Designing a minibinder for an AcrR family regulator

The target is an AcrR family DNA-binding transcriptional regulator from Bacteroidota.

Target sequence: MTGLNKKEAIFNVVLELIVKHDLHSILMSDVAKHADVTAETIYHYFRNKDELIHALFVRHKERMNEILFKNDDSGRLFKDRFRIFYLLLFNHYTDNKNEFIFLEQFVNSQFVNTISRADLQKLDQPVYDFIRKAVFTQVLRDISPKILISMIMGSAYALVRLQLSREYNISISELETAFMVCWDGIKRI

Starting binder: MLFANISKEELKELLKDLKKQHKKDPDFDEESLKEYLKVIVALYAAANGVDNFSEVVEEILSE

Modelled complex:
Amino acid sequence: MTGLNKKEAIFNVVLELIVKHDLHSILMSDVAKHADVTAETIYHYFRNKDELIHALFVRHKERMNEILFKNDDSGRLFKDRFRIFYLLLFNHYTDNKNEFIFLEQFVNSQFVNTISRADLQKLDQPVYDFIRKAVFTQVLRDISPKILISMIMGSAYALVRLQLSREYNISISELETAFMVCWDGIKRI
Amino acid sequence: MLFANISKEELKELLKDLKKQHKKDPDFDEESLKEYLKVIVALYAAANGVDNFSEVVEEILSE
């Protein structure tokens, strides 16, 4: 078993544990136990819990960038590229609730302070460039790309929360309508 | 979750409805719709553990 396989096993255990426990209460010893690794092994990869949680967040952002942009066709109209972006974002989190729970707990926790502004900016750069270019080319409203991203991601995450609550089942047609509501709010008039 | 308990036949009807909806858009582009529908089919196939069947998109667009 390679070191990459052991890192991934440890990450997956954190994602399993966060469903039942908050991020703050997770213990390195419990992670090691559930991942079937020794305490020596987990501390070989991660010096402490802060380093483990930070590394998981970096992995999460890199995975989301891959999912969102691997097949993005810059030759298409931005509206059509954004429609696929919105679908992929919603579908991934509704199919992977543990990752969504992790994201929301991380951003609202003290662990967010473990990542430098420069590193966070690097991780956010693909989404930032996607939106910034659309503002620059006058496809989107001329407001801060960070404000637009906040509104876009916020609307998508609200729909993910609704779906995961099991109080409502969002159909594909309803997601398309939600996309159009978001689009009408951000497009250049 | 989007595709929970949806049969292939139900998916085909949803794709036909999406086609109708997109054709009303003044910015309609058939190649962009084709790409979008292929993504939907791929996501459905992955969610249900079946082989991708993107050829259904060509059938729907040909009508």

All structures and binding outcomes here are computed predictions, untested by experiment.

Is the binder worse after Met1→Asn + Phe3→Tyr + Glu35→Tyr + Leu43→Thr than the incumbent, our starting design? Yes, it is predicted to bind far worse. No reliable pose emerges, so only the old contacts offer clues. Glu35 forms a salt bridge with target Arg76, and Leu43 rests against target Leu87, Leu88 and Asn91. Losing that charge and nonpolar bulk may both matter.

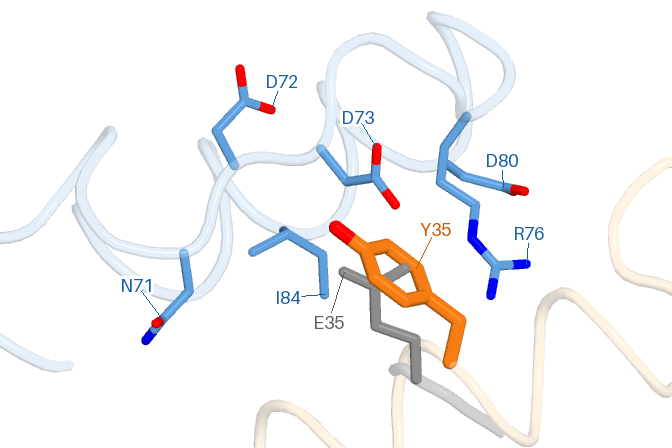
Glu35→Tyr near target Asp73, Arg76 and Ile84, with the old side chain gray, the new one orange and target residues blue. These views use one predicted model apiece and draw its polar contacts as dashes; the discussion ignores those that don't recur across predictions.

What is Met1→Tyr + Asp27→Tyr likely to do to binding? Likely diminish it greatly, with no dependable placement predicted. In the incumbent, Met1 lies against target Thr94, and Asp27 grazes target Leu77 and Lys79. Bulky rings may fit these loops poorly, and one removes a negative charge near that lysine.

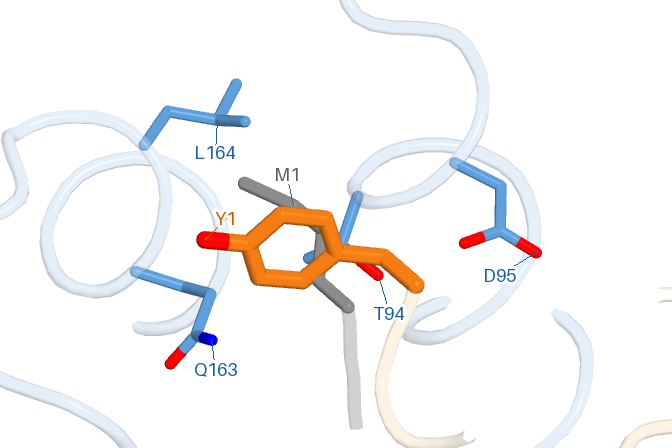
Met1→Tyr beside target Thr94 and Asp95.

Does Leu2→Glu + Leu18→Val + Glu31→Ser + Ser32→Thr make the binder stickier? No, it is predicted to be far less sticky, and its position is uncertain. Leu2 sits against target Phe90, Ile172 and Leu175, an oily patch that probably disfavors a carboxylate. The other substitutions may contribute, since Ser32, for example, hydrogen-bonds to target Asp80.

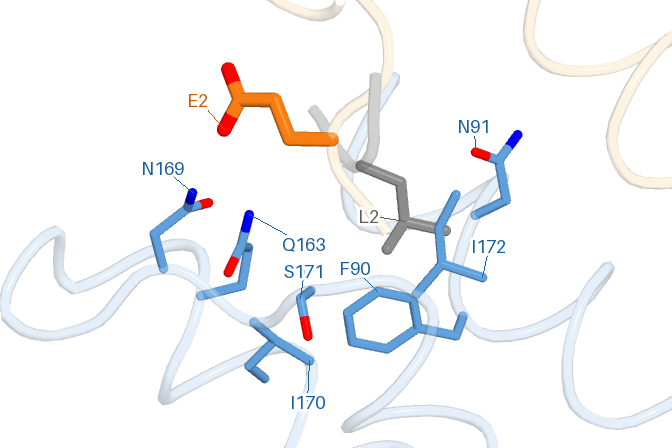
Leu2→Glu, laid onto the earlier design's pose, near target Phe90 and Ile172.

Does the Phe3→Val + Asp27→Thr + Glu31→Ile + Glu35→Leu variant gain or lose affinity? It loses a great deal of predicted affinity and finds no convincing pose. The acids facing target Arg76 and Lys79 become neutral, while the ring against target Ile172 disappears. Poorer charge pairing is a plausible part of the loss.

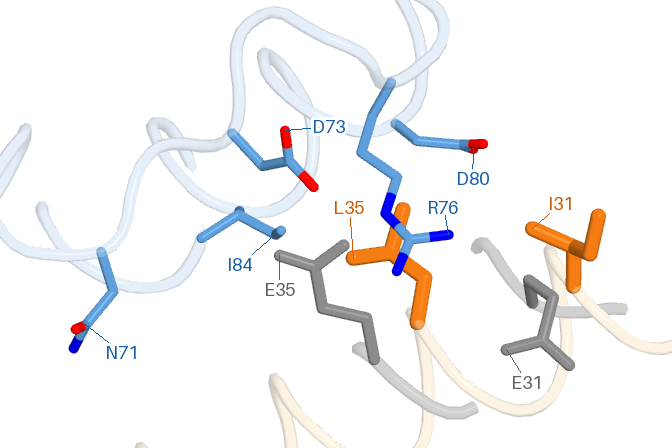
Glu35→Leu + Glu31→Ile near target Arg76, Asp80 and Ile84.

Would swapping in Phe28→Tyr + Asp29→Thr be an upgrade for binding? Yes, a predicted upgrade, and both substitutions enter the incumbent. Asp29 sits close to target Asp80, so neutral threonine probably relieves repulsion, although neither new residue makes a steady target contact. Elsewhere, binder Leu18 gains contact with target Ile172 and binder Gln21 hydrogen-bonds to target Ser173, while binder Tyr36 loses its hydrogen bond to target Glu176.

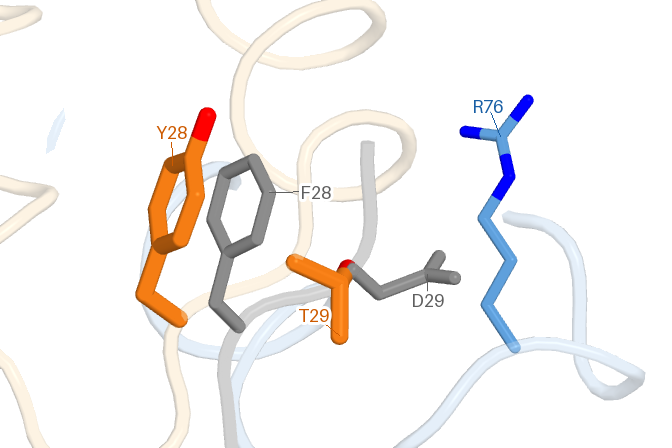
Asp29→Thr + Phe28→Tyr, shown with target Arg76.

Does Phe3→Glu + Leu18→Ile + Asp27→Ala + Leu43→Ile improve binding, or is it a liability? It is a large predicted liability, and the pose changes. Ala27 touches target Leu77 but cannot keep the aspartate's salt bridge to target Lys79. Position 18 moves from target Ile172 to Arg83, Glu3 finds no steady partner, and Ile43 keeps the leucine's neighbors. The lost bridge is one possible cause.

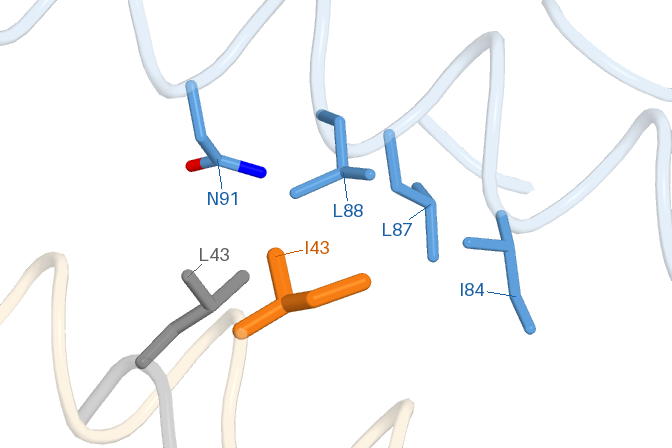
Leu43→Ile beside target Leu87, Leu88 and Asn91.

Is the binder worse after Phe3→Leu + Asp25→Gln + Asp27→Met + Ile40→Lys than the incumbent? Yes, far worse by prediction, with no trustworthy pose. The incumbent's Asp25 pairs with target Lys79 and Arg83, and its Asp27 with the same lysine. Neutral replacements forfeit those salt bridges, while Lys40 puts a charge where isoleucine meets the nonpolar target Ile172.

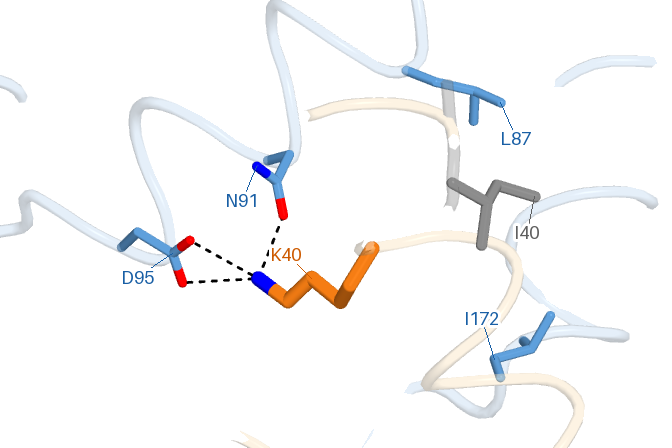
Ile40→Lys near target Leu87 and Ile172.

What is Leu2→Ser + His22→Glu + Tyr36→Ser + Ile40→Val likely to do to binding? Likely diminish it sharply, and the modelled placement is unreliable. Small serines probably cannot cover target Phe90 and Ile172 as Leu2 does, or target Arg83 and Leu87 as Tyr36 does. Glu22 may also repel target Glu176, the histidine's hydrogen-bond partner.

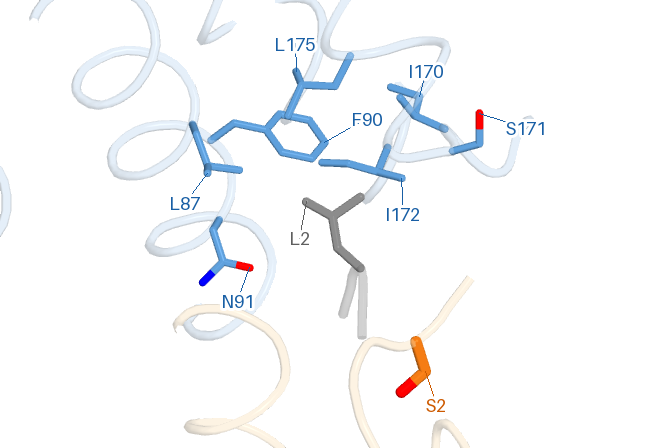
Leu2→Ser, laid onto the earlier design's pose, near target Phe90, Ile172 and Leu175.

Does Met1→Gly + Ser32→Gly + Glu35→Asp + Asp51→Glu make the binder stickier? Yes, it is predicted to be stickier and becomes the incumbent. Gly1 gives up packing against target Thr94 but keeps a backbone hydrogen bond to target Asp95, which needs no binder side chain. The shorter Asp35 still pairs with target Arg76. Binder Thr29 takes over from Ser32 in hydrogen-bonding to target Asp80, and position 51 stays off the interface. No single substitution can claim the gain.

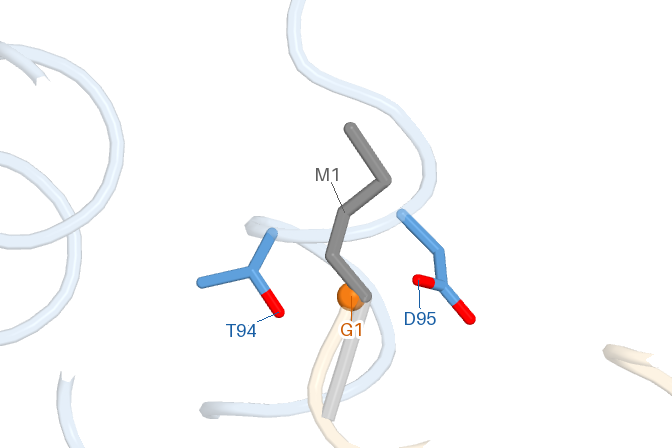
Met1→Gly beside target Thr94 and Asp95.

Does the Gln21→Met + Glu31→Gln + Tyr36→Phe + Leu43→Glu variant gain or lose affinity? Neither; predicted affinity is about unchanged, and the incumbent stays. Gln31 loses the salt bridge to target Arg76, and Phe36 the hydrogen bond to target Glu176. Glu43 leaves target Leu87 but hydrogen-bonds to target Asn91. Added packing may compensate, with Met21 against target Ser173 and Glu176, and Phe36 against target Ile84.

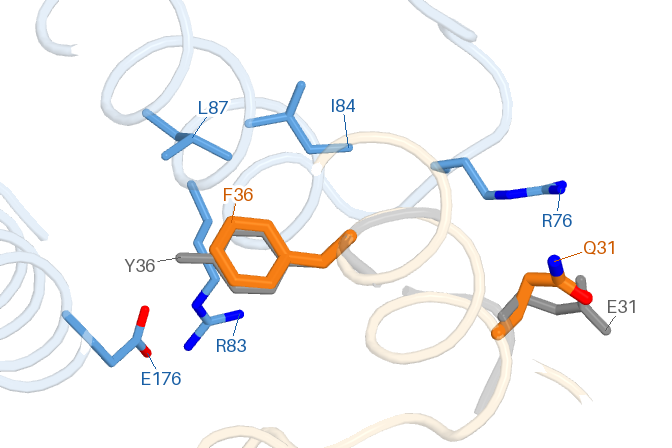
Tyr36→Phe + Glu31→Gln near target Arg76, Arg83, Ile84 and Leu87.

Would swapping in Gly1→Ile + Phe3→Trp + Tyr36→Ala + Ile40→Val be an upgrade? No, a predicted downgrade. Ala36 only brushes the surface, giving up the ring's packing against target Arg83 and Leu87. Trp3 trades contact with target Ile172 for a hydrogen bond to target Asn91, and binder Leu2 also leaves that isoleucine, although Val40 meets it. Ile1 shifts the backbone bond to target Thr94. The combined loss of packing probably matters.

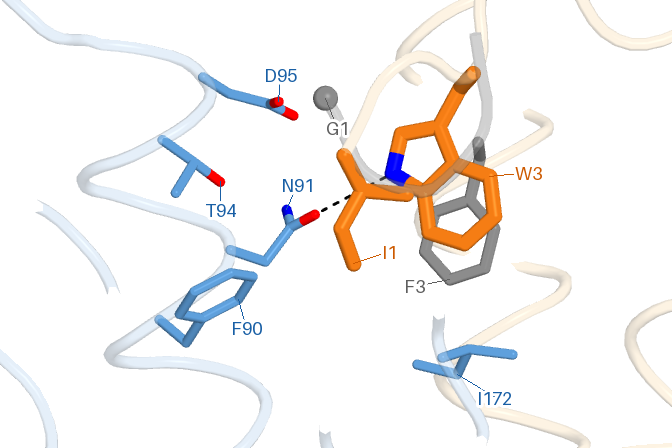
Gly1→Ile + Phe3→Trp near target Asn91, Thr94, Asp95 and Ile172.

Does Leu2→Lys + Leu18→Val + Glu31→Asn + Tyr36→Leu improve binding, or is it a liability? Neither; it is predicted to be about neutral and is not kept. Lys2 leaves target Phe90 but still lies against target Ile172, and hydrogen-bonds to target Gln163, Asn169 and the Ile170 backbone. Its long nonpolar stem and charged tip may offset lighter contacts at binder positions 18 and 36 and the salt bridge lost at 31.

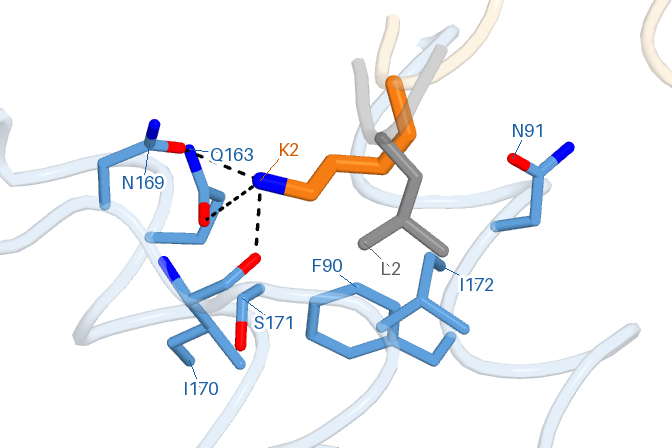
Leu2→Lys among target Gln163, Asn169, Ile170 and Ile172.

Is the binder worse after Asp25→Asn + Thr29→Trp + Glu31→Lys + Asp35→Asn than the incumbent? Yes, it is expected to bind far worse, and no clear pose emerges. Acids that pair with target Arg76, Lys79 and Arg83 turn neutral or positive. Asparagine keeps roughly the shape of aspartate, which suggests charge matters, but bulky Trp29 also replaces a hydrogen-bond partner of target Asp80.

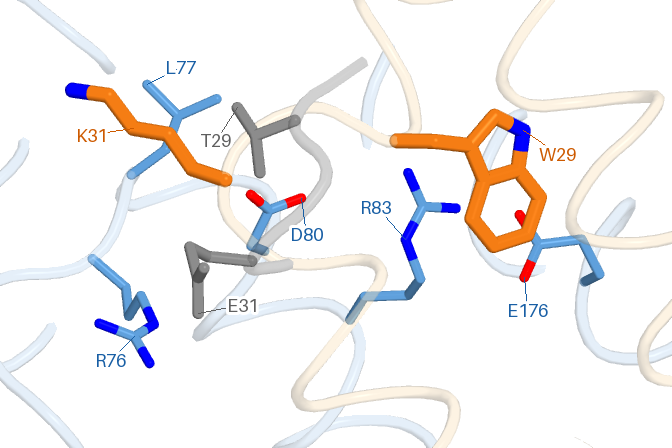
Thr29→Trp + Glu31→Lys, laid onto the earlier design's pose, near target Arg76 and Asp80.

What is Leu2→Ala + Phe3→Trp + Leu14→Phe + Leu43→Asp likely to do to binding? Diminish it greatly, according to the prediction. Ala2, Trp3 and Phe14 all still touch target Ile172, but Ala2 no longer reaches target Phe90. Asp43 hydrogen-bonds to target Asn91 while abandoning target Leu87 and Leu88, whereas the longer Glu43 seen earlier keeps the latter. Uncovering these nonpolar residues is probably costly.

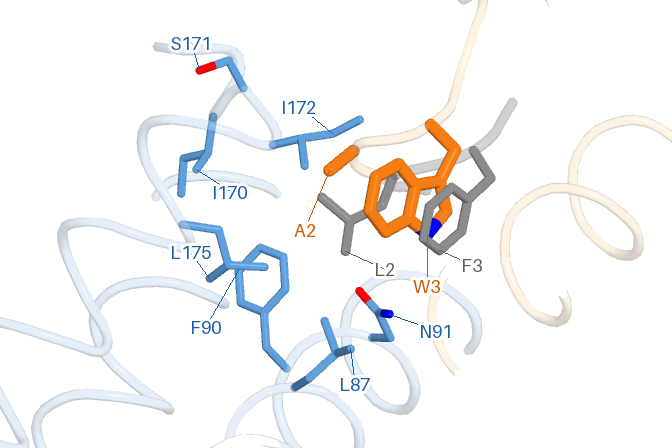
Leu2→Ala + Phe3→Trp near target Phe90, Asn91 and Ile172.

Does Phe3→His + Thr29→Ser make the binder stickier? No, it is predicted to be less sticky. Ser29 preserves the hydrogen bond to target Asp80, while the more polar His3 leaves target Ile172 to bond with target Asp95. Binder Leu43 also loses touch with target Leu88, and binder His22 its bond to target Glu176. Position 3 is the likelier cause, though it is not changed alone.

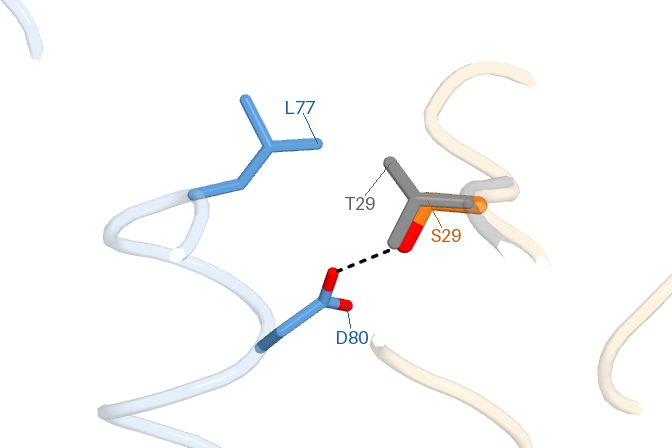
Thr29→Ser beside target Leu77 and Asp80.

Does the Asn5→Gly + Gln21→Thr + His22→Asn + Glu31→Ala variant gain or lose affinity? Neither; computed affinity is about the same, so the incumbent remains. Asn22 gives up the hydrogen bond to target Glu176, and Ala31 the salt bridge to target Arg76, suggesting that both are dispensable here. Gly5 and Thr21 have no steady partner, while binder Tyr36 picks up contact with target Ile84.

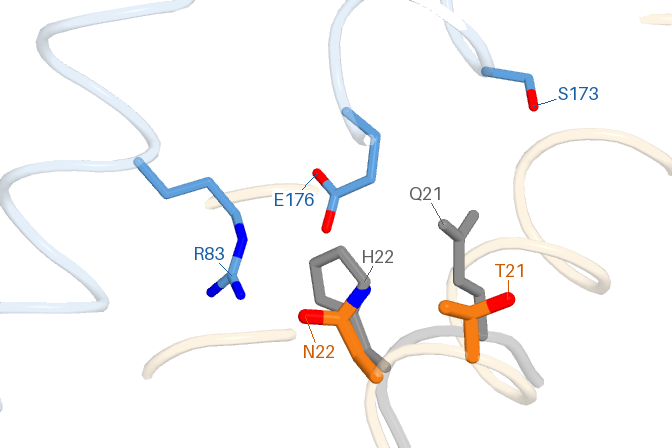
His22→Asn + Gln21→Thr near target Arg83, Ser173 and Glu176.

Would swapping in Leu18→Thr + Lys20→Ala + Lys38→Arg + Ile40→Val be an upgrade? Yes, a predicted upgrade, and the whole set is carried forward. Val40 settles against target Ile172, which Ile40 only grazes, while Thr18 eases away from it. Positions 20 and 38 stay off the interface. Binder Gln21 gains a bond to the backbone of target Ser173, and binder Tyr36 meets target Ile84, although hydrogen bonds to target Glu176 are lost. Smaller side chains may let the helices seat better, but the contacts do not single out a cause.

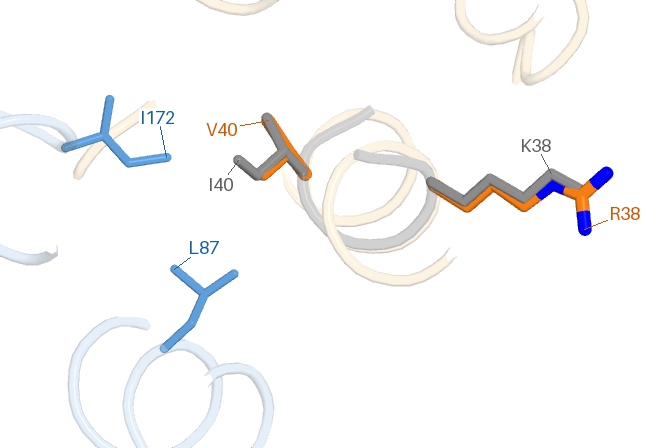
Ile40→Val + Lys38→Arg, shown with target Leu87 and Ile172.

Does Phe3→Leu + Gln21→Ile + Tyr36→Phe + Leu43→Arg improve binding, or is it a liability? It is a large predicted liability. Arg43 gains polar bonds to target Asn91, Thr94 and Asp95 but leaves target Leu87 and Leu88. Ile21 loses the hydrogen bonds to target Ser173, while Phe36 keeps most of the ring's contacts. Leu3 scarcely reaches target Ile172, and binder Gly1 and Leu2 lose their contacts. The new bonds apparently cannot repay these losses.

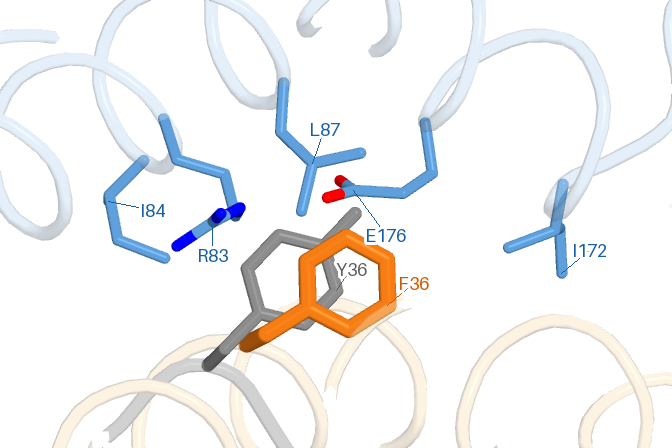
Tyr36→Phe among target Arg83, Leu87 and Ile172.

The best design overall is the incumbent carrying Met1→Gly + Leu18→Thr + Lys20→Ala + Phe28→Tyr + Asp29→Thr + Ser32→Gly + Glu35→Asp + Lys38→Arg + Ile40→Val + Asp51→Glu. It is predicted to bind far better than the start, with a confidently modelled interface.

Final binder: GLFANISKEELKELLKDTKAQHKKDPDYTEEGLKDYLRVVVALYAAANGVENFSEVVEEILSE

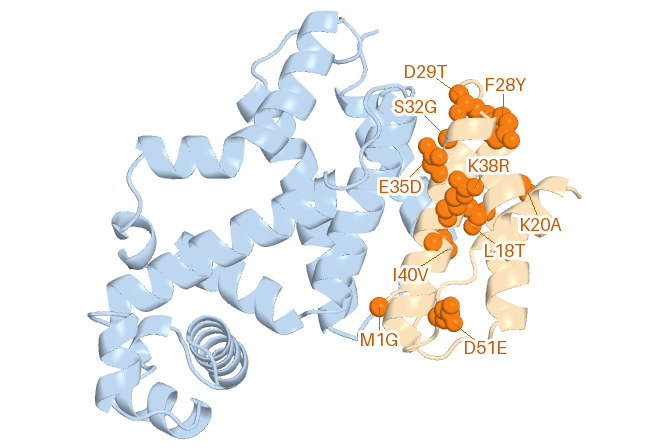
The final complex, with the target pale blue, the binder pale orange and side chains that differ from the start as orange spheres.

Because substitutions always come in groups, the lessons for individual positions are inferences. The predictions favor nonpolar cover for target Ile84, Leu87, Leu88, Phe90 and Ile172, supplied by binder Leu2, Phe3, Leu14, Tyr36, Val39, Val40 and Leu43. They also favor acids at binder positions 25, 27 and 35, facing target Lys79, Arg83 and Arg76. A small neutral hydrogen-bonding residue at binder position 29 suits target Asp80, and binder Gln21 suits target Ser173. Binder positions 22 and 31 appear more forgiving.

The predictions disfavor neutralizing those key acids or replacing binder Phe3, since every variant that does either fares worse. They also argue against an acid at binder position 29 and very small side chains at 2 or 36. Lys2 and Glu43, which keep some packing and add hydrogen bonds, can be tolerated in the binder, but trading away nonpolar cover altogether for polar contacts goes with weaker predicted binding.